Designing a nanobody against a bacterial WYL domain-containing protein

The target is a bacterial WYL domain-containing protein, and the sequence used here may represent just one of its domains.

Target sequence: MNPAICQAIRERRILAFTYDGHPRIVEPHCYGLTRTGKEAIRCYQTGGSGVRPDATPWHLMTVSKMIGLQILEDSFSTSRPGYKRGDEHMTTIFEQL

Starting nanobody (VHH) sequence: EVQLVESGGGLVQPGGSLRLSCAASDYTSSIGVMGWYRQAPGKGREFVAAILLEKVLMYADSVKGRFTISRDNSKNTVYLQMNSLRAEDTAVYYCAANGPGKFYAQYWGQGTQVTVSS

Structure prediction before any mutation:
């Protein structure tokens, strides 16, 4: 469990990292453990690349696959449409909006 | 419509350096992501480096510490300084830019060949 990610969610900070070969700028919404025991972030992509024209900008991204993770000074104000607390894909939630 | 023009490719010895340039036509402030991809013979196109939000720099692990991306907004030009080049860096290098509000590379240059050989 990474306390800095928890704090970023509490402070509504933007995250930047490379994931699956694409630069990503995201709004982290929920941080927890999946059923396979992997740490993951439910996040909404607002910049970068890797989202096909008709694909959702919502992602469930595994923390261990994030390369060069940066917590930016930039922040966001509110959760994105479609966000629900208590992410059903997580067995343990460390932090959420 | 944005057009991207790359330059600076060529033949270089291992350990050498090259600087690639990518000039964008019809620049607007809405182009928030510009970057570089490469494609080696027989392989898929892979991410190399990007600059986002005018100052967030991102690199593929394979080039981190050797390549530096920068941008000159007055010329709407992005540069890739490539140092400590290796044979594995041999590829066609493509400049790419997202369209306004898009999260994928919509505009691509024609590519410039970089060959690293002894």
């Amino acid at each position: 469990m990474n306390p800095a990610i928890c704090q970023a969610i509490r402070e509504r900070r933007i995250l930047a990292f490379t994931y699956d070969g694409h630069p990503r700028i995201v709004e982290p919404h929920c941080y927890g453990l999946t059923r396979t025991g992997k740490e993951a972030i439910r996040c909404y992509q607002t910049g970068g690349s890797g989202v096909r024209p008709d694909a959702t900008p919502w992602h469930l991204m595994t923390v261990s696959k994030m390369i060069g993770l940066q917590i930016l000074e930039d922040s966001f104000s509110t959760s994105r449409p479609g966000y629900k607390r208590g992410d059903e894909h997580m067995t343990t939630i460390f932090e959420q909006l | 419509e944005v057009q991207l023009v790359e330059s600076g490719g060529g033949l270089v010895q291992p350990g050498g350096s090259l600087r690639l340039s990518c000039a964008a036509s019809d620049y607007t402030s809405s182009i928030g992501v510009m970057g570089w991809y490469r494609q080696a013979p027989g392989k898929g196109r892979e991410f190399v480096a990007a600059i986002l939000l005018e100052k967030v720099l991102m690199y593929a692990d394979s080039v981190k510490g050797r390549f530096t991306i920068s941008r000159d907004n007055s010329k709407n030009t992005v540069y890739l300084q490539m140092n400590s080049l290796r044979a594995e860096d041999t590829a066609v290098y493509y400049c790419a830019a997202n369209g306004p509000g898009k999260f994928y590379a919509q505009y691509w240059g024609q590519g410039t060949q970089v060959t690293v050989s002894s």

The site on the target includes a stretch of strands bearing Ala16, Phe17, Thr18, Pro23, Ile25 and Gln45 to Gly47. Loops supply the rest, among them a glycine-rich segment from Gly48 to Pro57 and residues from Ile67 to Asp74. Positions are counted sequentially along each chain, without an antibody numbering scheme.

All structures and effects on binding described here are computed by a model rather than measured. Each mutant is made from the current lead, the best design so far, and compared with it. The starting nanobody is the first lead.

1. In the binder's CDR2, Met58 lies against the target's Ala16, Phe17 and Pro23. What happens when M58W puts a large aromatic ring there? The predicted effect is strongly negative, and Met58 stays. The model cannot place this mutant on the target with confidence, so there are no new contacts to interpret. Tryptophan is probably too bulky and rigid for a space that accepts a flexible methionine.

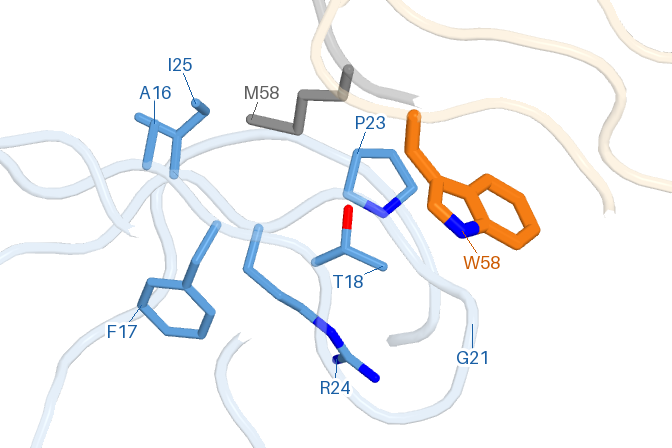
M58W is shown with the old side chain in gray, the new one in orange and target residues, including Ala16, Phe17 and Pro23, in blue. In every panel, a dashed line is a polar contact in that particular model; the description keeps to bonds found in a majority of the models.

2. Tyr104, in the binder's CDR3, rests on the target's Pro53. How does the design respond when Y104M trades its ring for a flexible chain? Predicted binding is about the same, and the current lead is retained. Met104 touches the target's Val51 instead, so one nonpolar contact may simply substitute for another.

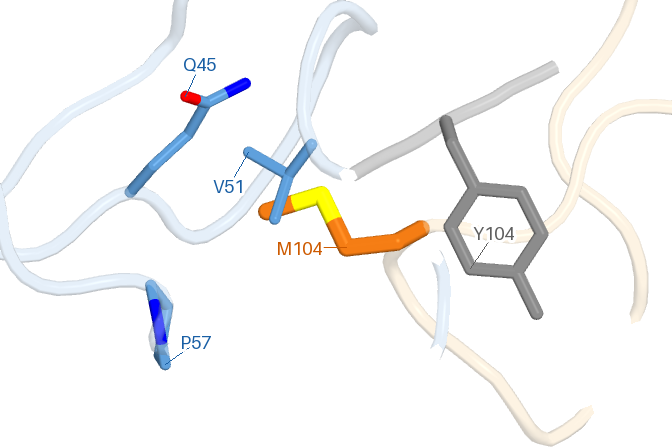
Y104M is shown near target Gln45, Val51 and Pro57, with the old binder laid onto the new pose.

3. The binder's Val33, in CDR1, only grazes the target's Gly48. What does the longer side chain of V33M do? This mutant is a far better predicted binder and becomes the current lead. Met33 lies against the target's Gly48 and Ser49. Elsewhere, binder Leu53 picks up target Ile25, binder Phe103 exchanges target Gly47 for Pro57, and binder Phe47 loses target Thr18. Glycine leaves the backbone exposed, and methionine probably reaches a surface that valine is too short to cover, though the other shifts may contribute.

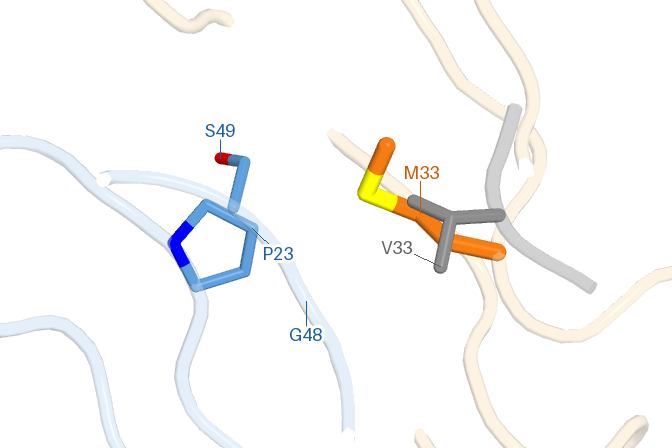
V33M is shown with target Pro23, Gly48 and Ser49.

4. Glu54 in the binder's CDR2 makes no lasting contact with the target. Does removing its charge through E54N matter? The predicted effect is neutral, and the mutation is not kept. Asn54 finds no steady partner either, which suggests that neither side chain contributes much to the interface.

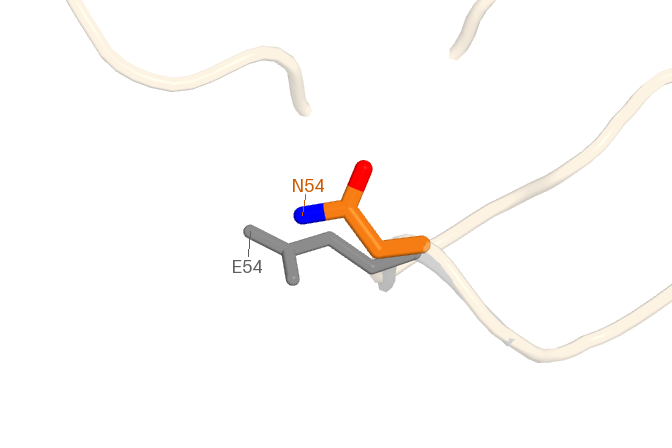
E54N is shown with no target residue near enough to be drawn.

5. The binder's Tyr104 meets the target's Pro53. What follows when Y104F removes its hydroxyl group? Little changes in predicted binding, so tyrosine remains. Phe104 keeps the contact with Pro53, and the hydroxyl appears dispensable.

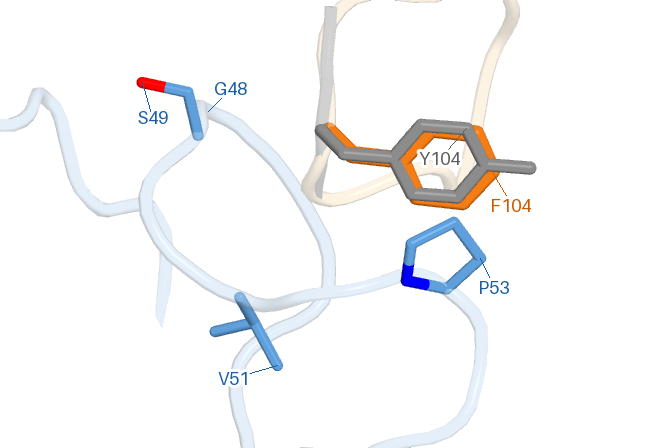
Y104F is shown beside target Gly48, Ser49, Val51 and Pro53.

6. Met33 of the current lead covers the target's Gly48 and Ser49. How does a small polar residue, introduced by M33S, compare? It gives a poorer predicted binder, and Met33 is retained. Ser33 has no steady contact with the target. Binder Leu52 also loses target Pro23, while binder Phe103 shifts from target Pro57 back to Gly47. Serine and valine both fare worse than methionine, so reach seems to matter here.

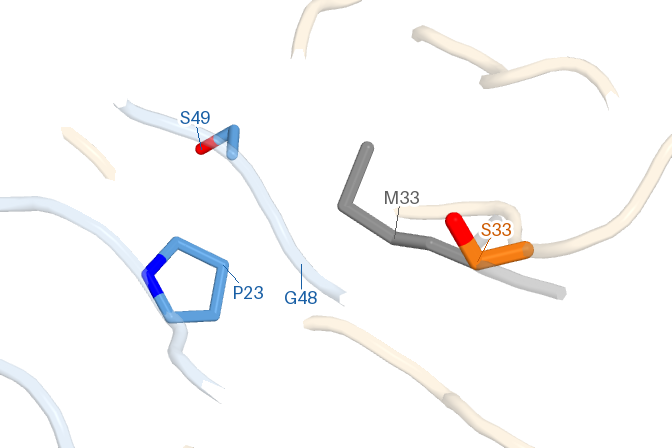
M33S is shown with target Pro23, Gly48 and Ser49.

7. Val56 in the binder's CDR2 touches the target's Leu72. What comes of adding a carbon with V56L? The two designs are about equal as predicted binders, and Val56 stays. Leu56 meets the same Leu72 and gains no new partner, so this contact seems to accept either aliphatic side chain.

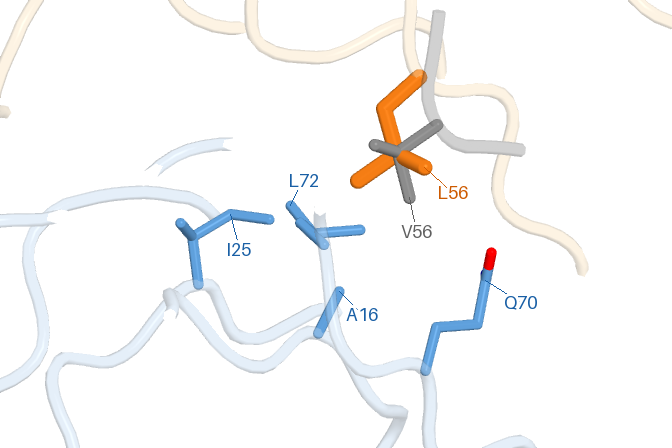
V56L is shown among target Ala16, Ile25, Gln70 and Leu72.

8. The binder's Tyr59, also in CDR2, just brushes the target's Thr18. What is the effect of shrinking it with Y59N? The prediction is essentially unchanged, and the current lead stands. Asn59 brushes Thr18 just as lightly, and binder Met58 gains a contact with target Ile25 without evident benefit. The ring at position 59 probably does little at the interface.

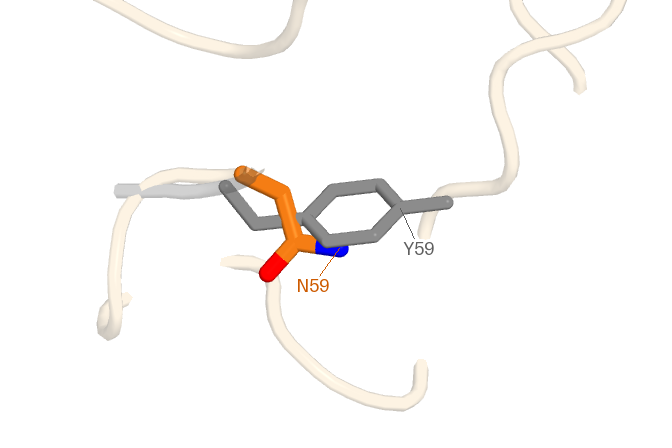
Y59N is shown without target residues, as none is close enough to be drawn.

9. In CDR3, the binder's Phe103 sits against the target's Gln45, Val51 and Pro57, and its backbone forms hydrogen bonds with the backbone of Gly50 and Val51. What happens when F103L replaces the ring with a branched chain? The predicted effect is positive, and this mutant, which also carries Met33, becomes the current lead. Leu103 preserves all those interactions and adds contacts with the target's Thr46 and Gly47. The smaller side chain probably settles more closely where the strand runs into the loop.

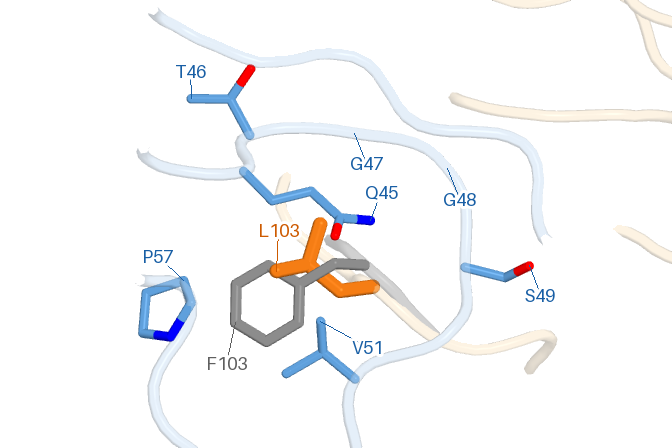
F103L is shown with target residues including Gln45, Thr46, Gly47, Val51 and Pro57.

10. In the current lead, Met58 contacts the target's Ala16, Phe17, Pro23 and Arg24. How does M58L, a change of shape at similar size, turn out? The mutant is a better predicted binder and takes over as the current lead. Leu58 keeps Ala16, Phe17 and Pro23 but gives up Arg24, so the contacts alone do not explain the gain. Leucine may fit this nonpolar patch more snugly, and it has less flexibility to lose on burial.

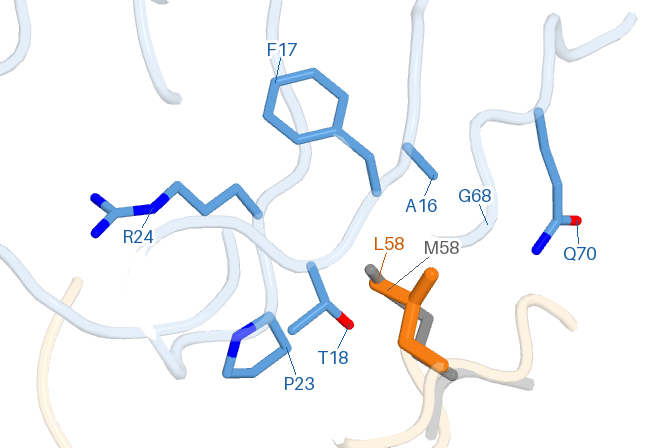
M58L is shown with target residues including Ala16, Phe17, Pro23 and Arg24.

11. The binder's Tyr104 still leans on the target's Pro53. Does a branched aliphatic residue, from Y104I, make a difference? The predicted effect is roughly nil, and the mutation is set aside. Ile104 maintains the Pro53 contact, while binder Met33 loses touch with target Ser49. An aromatic ring is apparently not required at position 104.

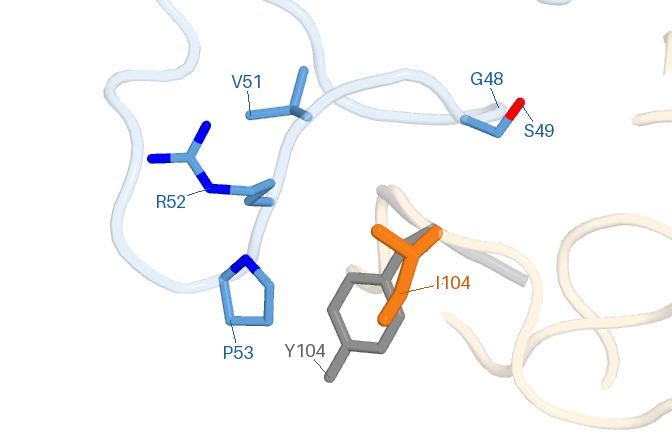
Y104I is shown beside target Gly48, Ser49, Val51, Arg52 and Pro53.

12. The binder's Leu58 nestles against the target's Ala16, Phe17 and Pro23. What does a positive charge, brought in by L58K, do here? The result is a far poorer predicted binder, so Leu58 stays. No reliable arrangement of the complex emerges. A likely cause is the cost of stripping water from a charged amine to hold it against a nonpolar surface.

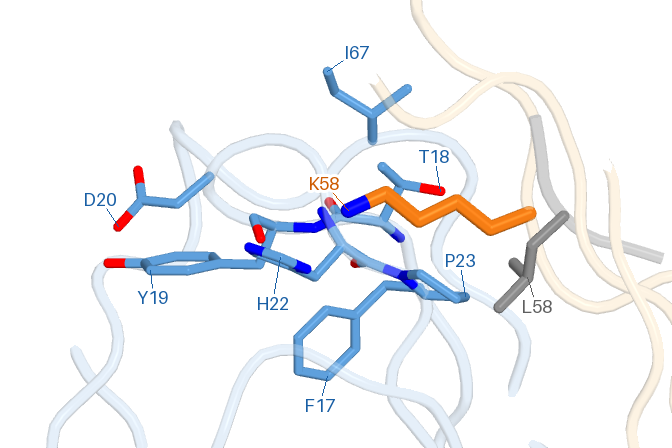
L58K is shown laid onto the earlier design's pose, near target residues including Phe17, Thr18, Asp20 and Pro23.

13. What if Y104H replaces the binder's Tyr104, which contacts the target's Pro53, with a smaller polar ring? Predicted binding holds about level, and the current lead is unchanged. His104 also rests on Pro53. Since methionine, phenylalanine, isoleucine and histidine all perform much like tyrosine, this position seems to have little chemical preference among them.

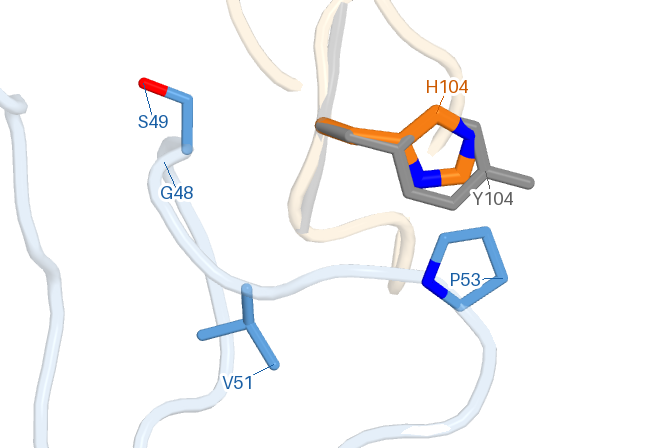
Y104H is shown next to target Gly48, Ser49, Val51 and Pro53.

14. With L58E, a negative charge takes the place of the binder's Leu58 on the target's Ala16, Phe17 and Pro23. How does this mutant fare? The predicted effect is sharply negative, and leucine is kept. Glu58 loses those contacts and only skims the target's Thr18 and Ile67. Taken together, the mutations at 58 suggest a patch that suits a medium-sized hydrophobic side chain and tolerates neither charge nor great bulk.

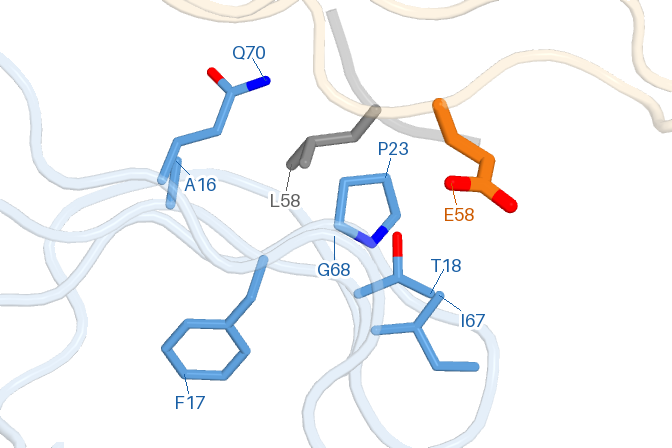
L58E is shown with target residues including Ala16, Phe17, Thr18, Pro23 and Ile67.

15. Ala50 in the binder's CDR2 touches the target's Pro23. What happens when A50W offers that proline an aromatic ring? This mutant is a much poorer predicted binder, and Ala50 remains. Trp50 still contacts Pro23, but binder Met33 loses target Gly48 and Ser49, and binder Leu53 loses target Ile25. Aromatic rings often stack well on proline, yet here the added bulk probably props the neighboring surfaces apart.

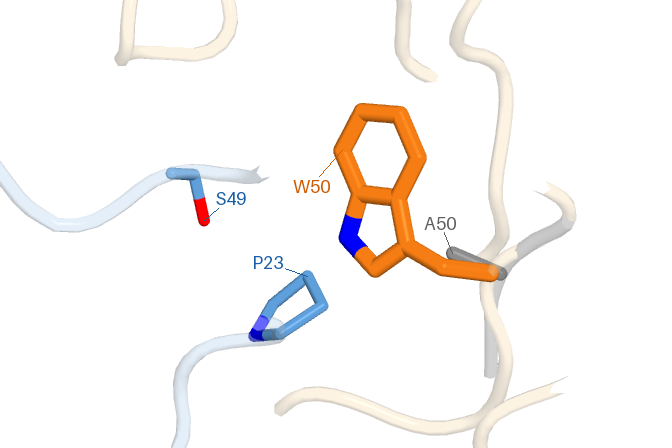
A50W is shown with target Pro23 and Ser49.

16. Lys55 in the binder's CDR2 forms a salt bridge with the target's Asp74. How does the design respond when K55G removes the side chain and frees the backbone? The predicted effect is negative, so the current lead keeps Lys55. Gly55 makes no persistent contact with the target. Losing the charge pair is the likeliest reason, although a more flexible loop could also contribute.

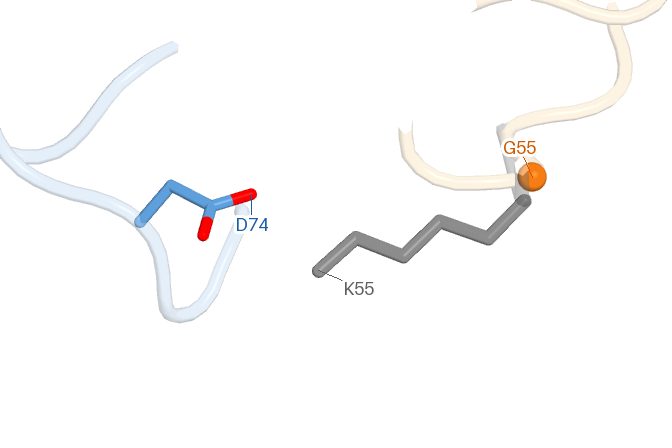
K55G is shown with target Asp74.

The best design overall is the mutant from step 10, which carries V33M, M58L and F103L. It is a far better predicted binder than the starting nanobody, and its interface is modelled with confidence.

Final sequence: EVQLVESGGGLVQPGGSLRLSCAASDYTSSIGMMGWYRQAPGKGREFVAAILLEKVLLYADSVKGRFTISRDNSKNTVYLQMNSLRAEDTAVYYCAANGPGKLYAQYWGQGTQVTVSS

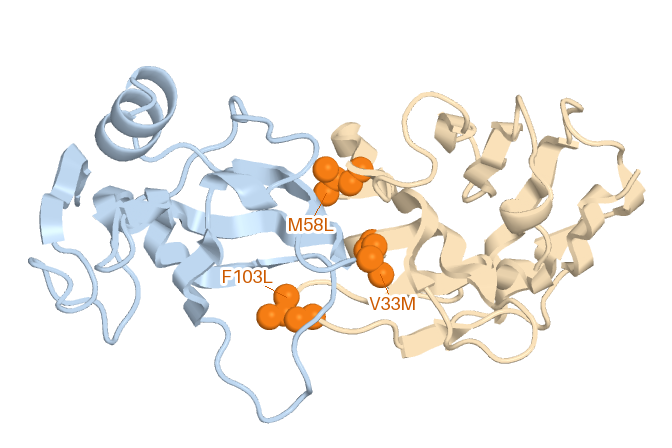
The whole final complex is shown with the target in pale blue, the binder in pale orange and the side chains changed by V33M, M58L and F103L as orange spheres.

For this target, the predictions favor nonpolar side chains sized to their surroundings. Binder position 33 does best with the reach of methionine, which extends to the target's Gly48 and Ser49. Leucine is preferred at 58, against the target's Ala16, Phe17 and Pro23. It is also preferred to phenylalanine at 103, where the side chain meets the target's Gln45 to Gly47, Val51 and Pro57 and the backbone pairs with Gly50 and Val51. The predictions further favor keeping a small residue at binder position 50, beside target Pro23, and a lysine at 55, opposite target Asp74.

Other modelled contacts surround these, although no mutation tests them directly. They include binder Phe47, Leu52 and Leu53 on the surface around target Pro23 and Ile25, and hydrogen bonds from binder Tyr37 to target Ser49 and from binder Asn98 to the backbone of target Gly48. The mutations tried at binder positions 54, 56, 59 and 104 make little predicted difference. What the predictions disfavor is charge at 58, tryptophan at 50 or 58, a short side chain at 33, and glycine in place of the salt-bridging lysine at 55.